# An Antibody Fv Against the Side Tail Fibre of Bacteriophage Lambda

## The covered surface

The binder, an antibody Fv, covered a threonine-rich patch of loops and short strands on Stf (side tail fibre-repeat-2) of bacteriophage lambda. This surface offered mainly hydroxyls, small aliphatic groups and exposed backbone. All structures and binding outcomes described here came from computation rather than measurement.

Target sequence: MALVLKDRVKESTTTTGTGTLTLVGAPTGFQTFSTAIGNGNTCYYAISSSGGAEWETGIGTVGSGTLARTTVLESSNSGSLVNFSAGSKDVFVTYPATKSMYDSAVYTGIDLSIIGGGAASTTTWGAYSINCGGAS

Starting design: VH: EVQLVQSGAEVKKPGESLKISCKGSGYTFTDFMIGWVRQMPGKGLEWMGIINPGTGYARYSPSFQGQVTISADKSITTAYLQWSSLKASDTAMYYCARDAGSIGSNALALWGQGTLVTVSS VL: DIVMTQTPLSSPVTLGQPASISCRSSQSDPDGRLARDLSWLQQRPGQPPRLLIYEASNRASGVPDRFSGSGAGTDFTLKISRVEAEDVGVYYCMQTLGLPFTFGGGTKVEIK

Co-folded model of the target and the binder:
Amino acid sequence: MALVLKDRVKESTTTTGTGTLTLVGAPTGFQTFSTAIGNGNTCYYAISSSGGAEWETGIGTVGSGTLARTTVLESSNSGSLVNFSAGSKDVFVTYPATKSMYDSAVYTGIDLSIIGGGAASTTTWGAYSINCGGAS
Amino acid sequence: EVQLVQSGAEVKKPGESLKISCKGSGYTFTDFMIGWVRQMPGKGLEWMGIINPGTGYARYSPSFQGQVTISADKSITTAYLQWSSLKASDTAMYYCARDAGSIGSNALALWGQGTLVTVSS
Amino acid sequence: DIVMTQTPLSSPVTLGQPASISCRSSQSDPDGRLARDLSWLQQRPGQPPRLLIYEASNRASGVPDRFSGSGAGTDFTLKISRVEAEDVGVYYCMQTLGLPFTFGGGTKVEIK
Repeated sequence: MALVLKDRVKESTTTTGTGTLTLVGAPTGFQTFSTAIGNGNTCYYAISSSGGAEWETGIGTVGSGTLARTTVLESSNSGSLVNFSAGSKDVFVTYPATKSMYDSAVYTGIDLSIIGGGAASTTTWGAYSINCGGAS
Repeated sequence: EVQLVQSGAEVKKPGESLKISCKGSGYTFTDFMIGWVRQMPGKGLEWMGIINPGTGYARYSPSFQGQVTISADKSITTAYLQWSSLKASDTAMYYCARDAGSIGSNALALWGQGTLVTVSS
Repeated sequence: DIVMTQTPLSSPVTLGQPASISCRSSQSDPDGRLARDLSWLQQRPGQPPRLLIYEASNRASGVPDRFSGSGAGTDFTLKISRVEAEDVGVYYCMQTLGLPFTFGGGTKVEIK
């Protein structure tokens, strides 16, 4: 089981409720979750209803033609599972803003302890210090 | 009235083709997926596959992949289950079903009345 | 495929007495997701299936309160508190967590 990032992954669903989504086919130019991510692996997903009123981002577990909504990150239900209404929904792989690398909070996910250049002054980058000294 | 109405019983011979139908009414047809369920005489329920009528894409249980074709015609709000060459072992009751919709469940809340298919020489 | 195992296969019950049906999933569920994708169906003789319970414990519209569902993880139970003559039929659990969707083998409830 691995967290997989892939481009151009999108399927549609009409699944209602808070349960696992049934994913039935990718539009032209997109990959299915099963092909791109692989069954048993996880990904970051986004769900958007056809009116835009219901949406959810999270970490999902890919099955054969399904996406289990394992951990909700943000949603139109205040970060809880959305009780999706009937109708078409787009489901796609994304890299959510809460996980993007942009400042000190994001850099805590990068192991900067392997970056070294010798003894010099230390520059803090979020929770990590970066040795900006001479060449190693 | 929200309902699924299936086509009538069929008596066929092995090798013949067949297309049975499931007409949805009283709701927006493309807002829900339609599944097909087989029940062999005296046996339990078997999920055959599902279709998204809006996109036309279908997924099949491995046991039925290549054995049947699931399709839909959204202009007449009808889903289909089709065999190109029937076998005696296809003798069964076939149900179409739709999920619960607005009660927030992917459970199969709406069922057609069933289509009995009998295949005998 | 996720195998749903029901016990017992047959449950003859005296009118007015309780019945209990067990459904167990072959797949571990450490995140507790199966309960949201677990339903119970009733099939009376000669009729199509009817939804009784969705999301493991919620009664569908028109289902009497003598039917209750419970469970978590991989183990789920349907209970009928006082069996009536109209409750005769076959009961199935169903999972919609993964394709293919699968049913339990069925439990026949009958009056003895």

Residues are numbered sequentially along each chain, not by an antibody scheme. Binder residues are marked VH or VL, and unmarked residues belong to the target.

In the starting model, CDR-H1 lay against Thr13, Thr14, Ala86 and Gly87, CDR-H2 surrounded Val24, and CDR-H3 hydrogen-bonded to Thr16 and Thr20. VL covered Thr18 to Thr20, Thr22 and parts of the stretch from Gly65 to Thr70. Each candidate was compared with the parent sequence, meaning the best design at that point.

## The VL loops

Carrying VL G98D, the binder was predicted to bind better than the parent sequence. The glycine in CDR-L3 had only grazed Thr66. Aspartate rested against Gly63 and hydrogen-bonded to Thr66 and the backbone of Ser64, suggesting that its carboxylate used donors that glycine could not reach. The change was carried forward.

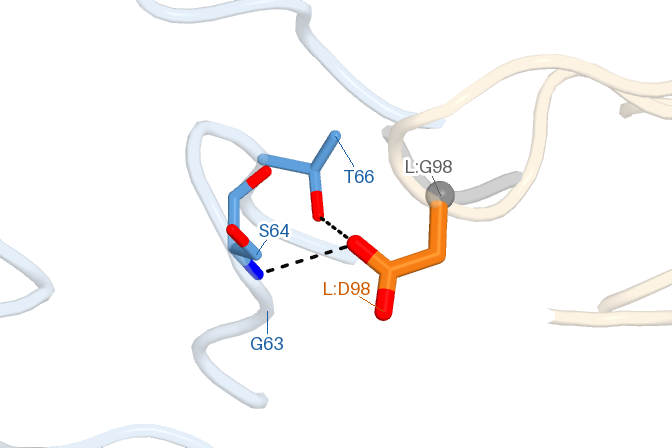
VL G98D beside Gly63, Ser64 and Thr66, with the old side chain in gray, the new in orange and target residues in blue. Dashes in these pictures mark polar contacts in a single prediction; a bond that most other predictions lack is treated as absent in the text.

For VL D37E, the prediction was essentially no effect on binding. The CDR-L1 aspartate had contacted Gly19 and hydrogen-bonded to both the side chain and backbone of Thr20. Of these bonds, the longer glutamate kept only the one to the backbone. New bonds from VH Asn106 to Thr15 and Thr22 may have offset the loss. The aspartate stayed.

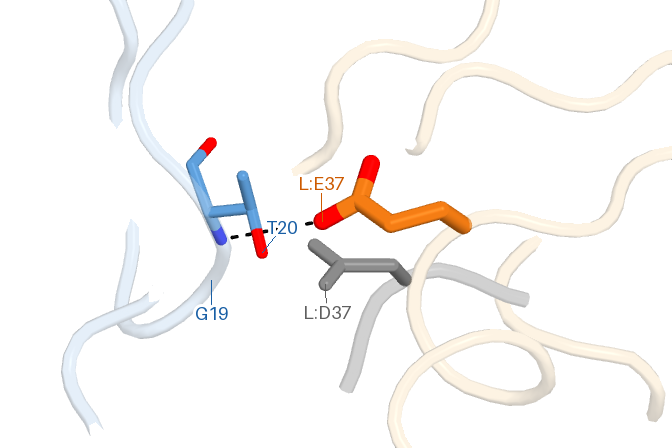
VL D37E beside target Gly19 and Thr20.

## CDR-H3 and the surface around Thr22

Applied together, VH I103G and VH S105G were predicted to benefit binding. The isoleucine had made no steady contact, whereas VH Gly103 lightly approached Thr16, Gly17 and Asn83. VH Gly105 kept the serine's main-chain bond to Thr16 and added one to that residue's backbone. Glycine's small size and flexibility plausibly let the loop settle closer, although neither change was tested alone. Both were kept.

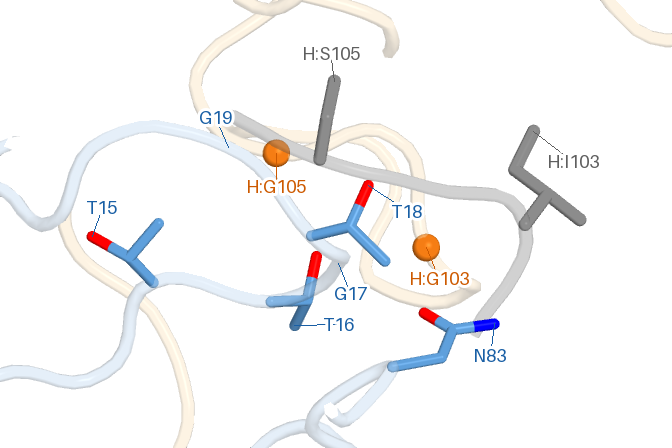
VH I103G and S105G near target Thr15 to Gly19 and Asn83.

In the candidate with VH I50N and VL L99V, modelled binding was weaker than in the parent sequence. VH Ile50 had brushed Thr22 and Val24, and asparagine brushed only Thr22. VL Leu99 had lain against Ser64 and Gly65, with a backbone bond to Ser64, while the shorter valine made only glancing contacts. Reduced nonpolar packing at either site could have been responsible, and the pair was discarded.

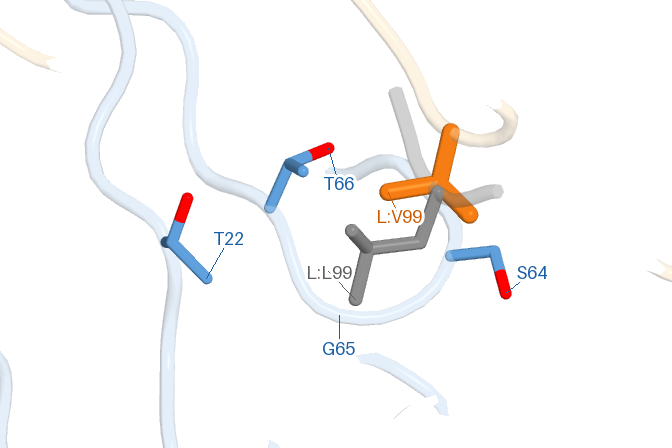
VL L99V near target Thr22 and Ser64 to Thr66.

The predicted interaction of the VH I50D candidate lost a great deal of strength against the parent sequence. Aspartate gave up the isoleucine's light contacts with Thr22 and Val24. VH Arg59 gained contacts, but CDR-H1 lost ones with Thr13, Ala86 and Gly87, as in the preceding candidate. The isoleucine, which was retained, may therefore have supported neighbouring loops in a way that polar residues could not.

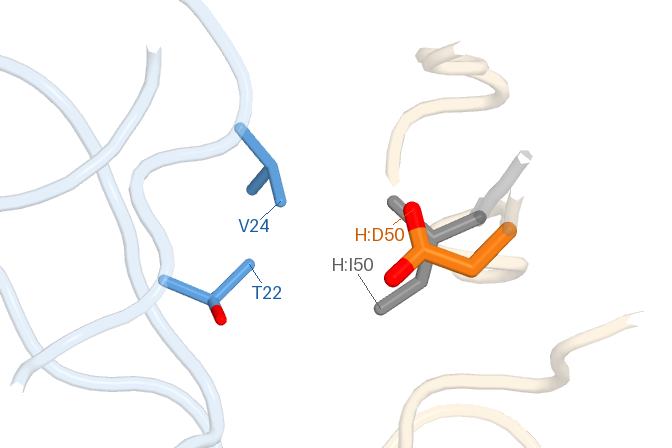
VH I50D near target Thr22 and Val24.

With VH D99E, the binder was expected to bind better than the parent sequence. The aspartate had scarcely reached Thr14 and Thr15, whereas glutamate both contacted Thr14 and hydrogen-bonded to it. An extra methylene apparently brought the same charge within reach of the hydroxyl. The change joined the parent sequence.

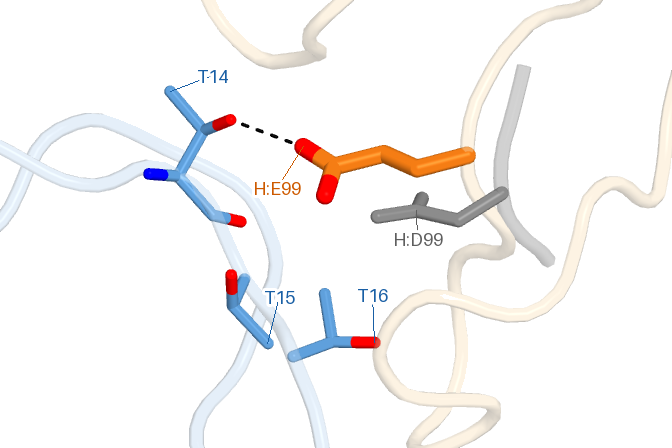
VH D99E beside target Thr14, Thr15 and Thr16.

## CDR-H2 and the threonine-rich loop

The computed effect of VH N52V with VH Y57N was reduced binding. Valine contacted Val24 much as the asparagine had. VH Asn57 gained a bond to the Val24 backbone but lacked the tyrosine's contact with Gly25, and VH Met33 drew away from Thr13 and Val24. The new bond may not have repaid the lost packing, though the two changes were not separated. Neither was kept.

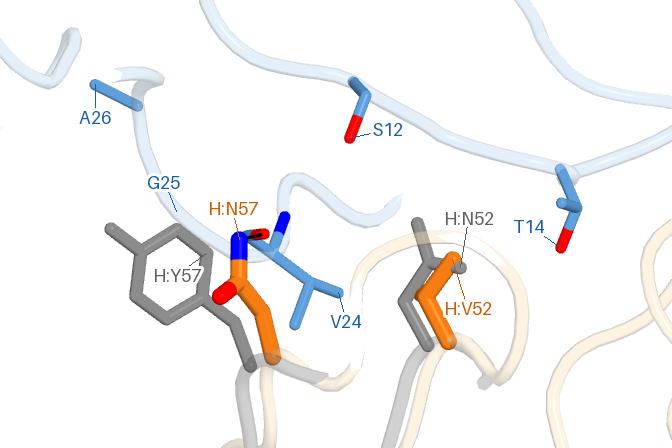
VH N52V and Y57N near target Ser12, Thr14 and Val24 to Ala26.

Introduced together, VH G103N and VH N106Y were predicted to be detrimental. VH Asn103 lost the glycine's faint contacts. VH Asn106 had hydrogen-bonded to Thr15, Thr22 and the Thr20 backbone, while tyrosine merely leaned on Thr15. A compact amide, able to donate and accept hydrogen bonds, probably suited this polar site better than a ring. The parent sequence stood.

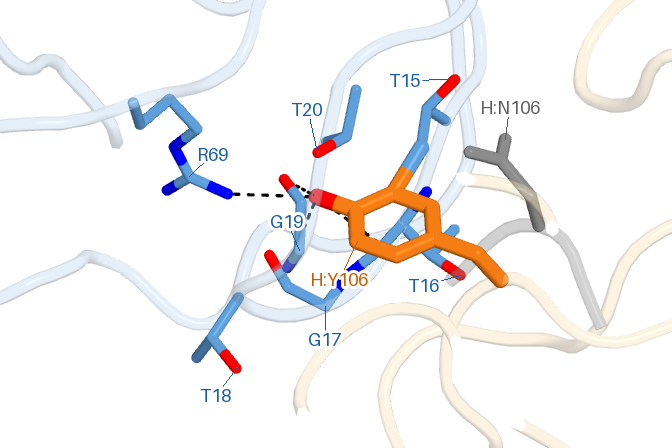
VH N106Y near target Thr15 to Thr20 and Arg69.

In the candidate combining VH N52L, VH E99K and VL D37E, predicted binding was far weaker. Leucine added Ser12 and Thr14 to the asparagine's Val24 contact, and VL Glu37 preserved the bonds to Thr20. Lysine, however, left Thr14 for Thr16, which lost its bonds to the backbones of VH Ala100 and VH Gly104. Since VL D37E had earlier been neutral, the charge reversal was a plausible cause, although the leucine could not be excluded. All three were dropped.

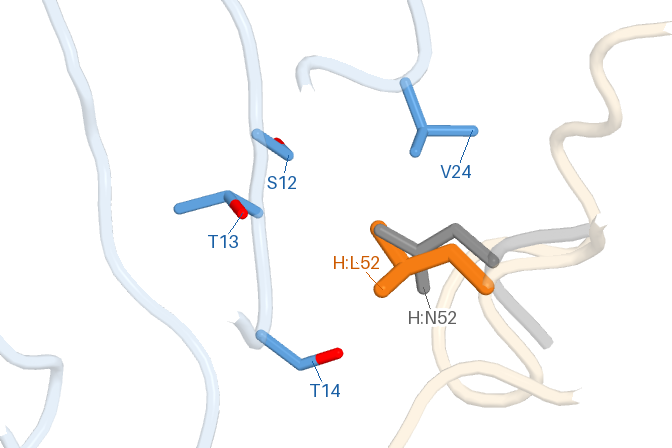
VH N52L near target Ser12 to Thr14 and Val24.

## CDR-H3 alongside CDR-L3

The modelled interaction of the candidate bearing VH G105A, VL L97D and VL L99H lost much of the parent sequence's strength. Alanine touched Gly19 but kept only the backbone-to-backbone part of the glycine's bonding to Thr16. Aspartate replaced a marginal leucine contact with a bond to Thr20, and histidine held Ser64 but not Gly65. Crowding near Thr16 was possible, but these modest shifts did not explain so large a loss. No change was kept.

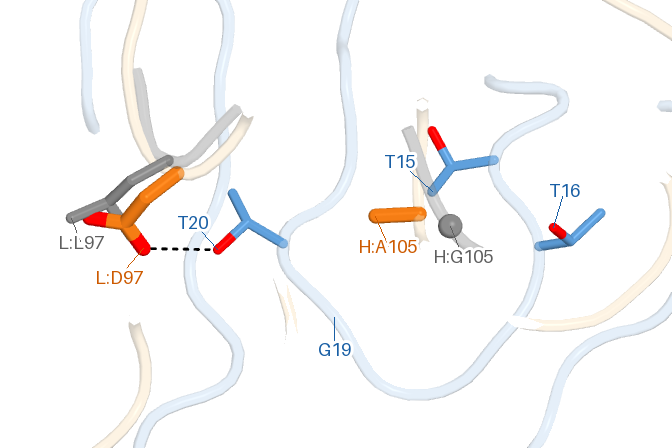
VH G105A and VL L97D near target Thr15, Thr16, Gly19 and Thr20.

Carrying VH G105Y and VL L99F, the binder was computed to bind far worse than the parent sequence. Phenylalanine retained the leucine's contacts, adding Thr22 and a backbone bond to Ser64. Tyrosine lost the glycine's bonds to Thr16, while VH Ala100 and VH Asn106 lost bonds to Thr16 and Thr15, respectively. This pointed to a ring too bulky for CDR-H3, without isolating it. The pair was rejected.

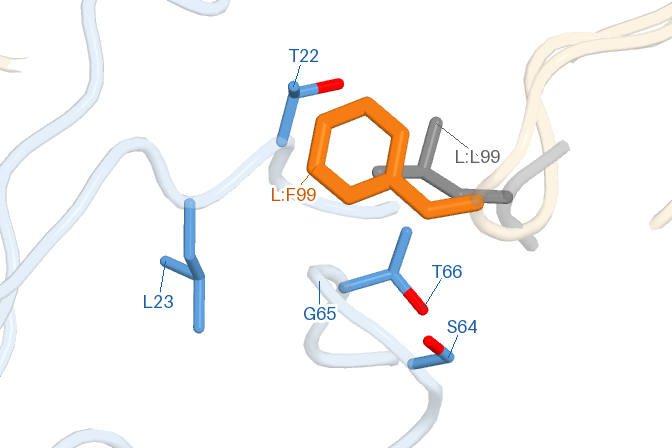
VL L99F near target Thr22, Leu23 and Ser64 to Thr66.

## The edges at Ala86 and Ala68

For VH F32Y, the prediction was about the same binding as before. Both rings lay against Ala86, and the added hydroxyl found no partner on the target. Phenylalanine remained in the parent sequence.

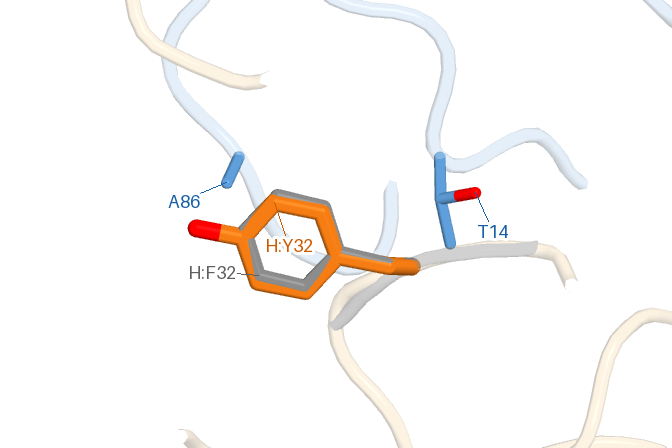
VH F32Y near target Thr14 and Ala86.

Applied as a set, VH T55N, VL R33T and VL L97F were predicted to be beneficial. Where the VH threonine had only skimmed Ser12 and Val24, asparagine bonded to the Val24 backbone. VL Thr33 gave up the arginine's contact with Ala68. VL Phe97, replacing a loosely engaged leucine, covered that alanine and bonded through its backbone to Thr66. Both polar reach and nonpolar packing may have contributed, and all three changes were carried forward.

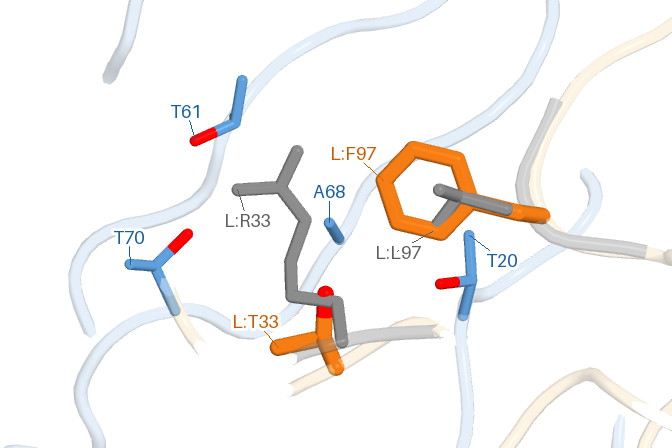
VL L97F and R33T near target Thr20, Thr61, Ala68 and Thr70.

In the candidate with VH F32Q and VL F97Q, expected binding was about as strong as in the parent sequence. VH Gln32 still contacted Ala86. VL Gln97 lost Ala68 but kept the backbone bond to Thr66. Neither ring therefore appeared essential, although new bonds from VH Tyr57 and VL Arg36 may have compensated. Both phenylalanines stayed.

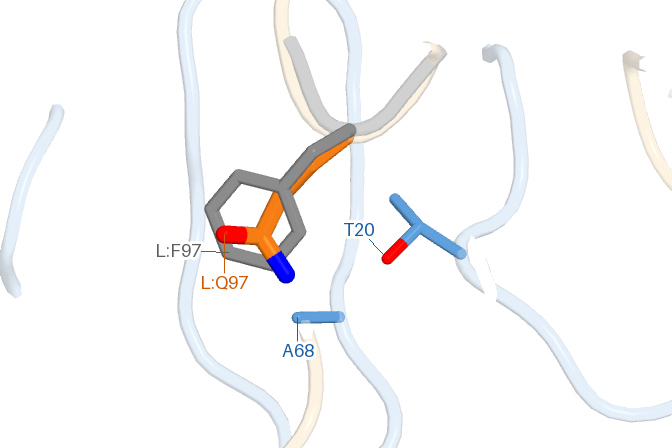
VL F97Q near target Thr20 and Ala68.

## The network around Thr16 and Thr20

The predicted interaction of the candidate with VH G105Q, VH N106H and VL D37N weakened greatly against the parent sequence. Glutamine bonded to the Thr16 backbone but lost the glycine's main-chain bonds. Histidine kept the asparagine's bond to Thr15 but not those to Thr20 and Thr22, and VL Asn37 let go of Thr20. The binder also shifted on the target, perhaps because adjacent anchors were disturbed at once. These changes were discarded.

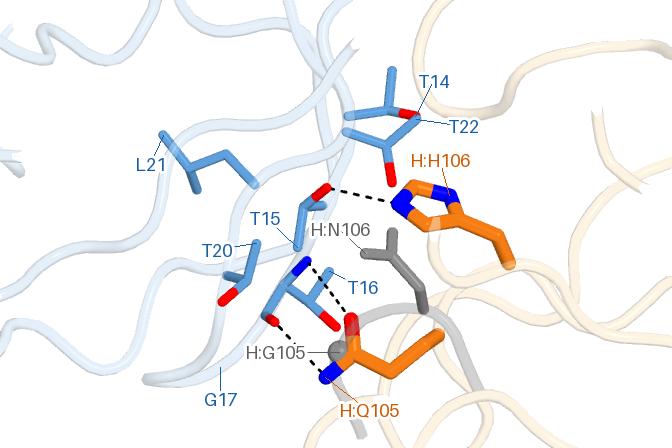
VH G105Q and N106H near target Thr14 to Gly17 and Thr20 to Thr22.

## The interface as a whole

The best design combined VH T55N, D99E, I103G and S105G with VL R33T, L97F and G98D. It was predicted to bind far better than the starting design, and its interface was modelled with confidence.

Final design: VH: EVQLVQSGAEVKKPGESLKISCKGSGYTFTDFMIGWVRQMPGKGLEWMGIINPGNGYARYSPSFQGQVTISADKSITTAYLQWSSLKASDTAMYYCAREAGSGGGNALALWGQGTLVTVSS VL: DIVMTQTPLSSPVTLGQPASISCRSSQSDPDGTLARDLSWLQQRPGQPPRLLIYEASNRASGVPDRFSGSGAGTDFTLKISRVEAEDVGVYYCMQTFDLPFTFGGGTKVEIK

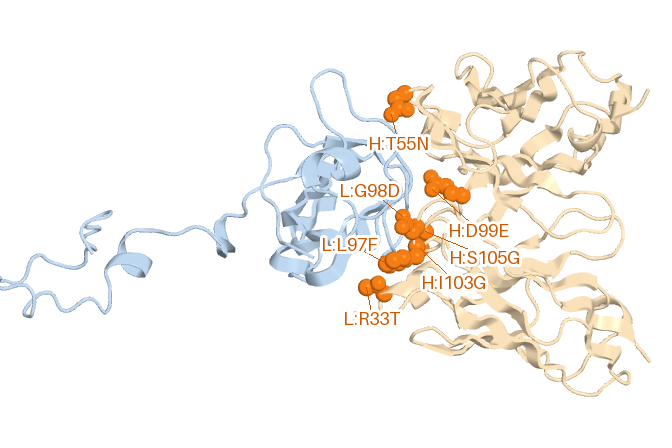
The final complex, with the target in pale blue, the binder in pale orange and side chains that differ from the start as orange spheres.

The predictions favored close hydrogen bonding along the target's threonine-rich loop. This meant VH Glu99 reaching Thr14, glycines at VH 103 and 105 near Thr16, a compact amide at VH 106 linking Thr15, Thr20 and Thr22, and an acidic residue at VL 37 facing Thr20. Another carboxylate, VL Asp98, suited Ser64 and Thr66.

Around this polar core, the favored designs kept nonpolar packing from VH Met33, VH Tyr57, VL Leu99 and VL Phe101, isoleucine at VH 50, and a salt bridge from VH Arg59 to Glu11. VH Asn55, VL Thr33 and VL Phe97 were supported only as a group, and VH 32 and VL 97 tolerated glutamine in place of a ring. The predictions argued directly against aspartate at VH 50. On the weaker evidence of combined changes, they also argued against replacing VH Gly105, VH Tyr57 or VL Leu99, placing a ring at VH 106, or reversing the charge at VH 99.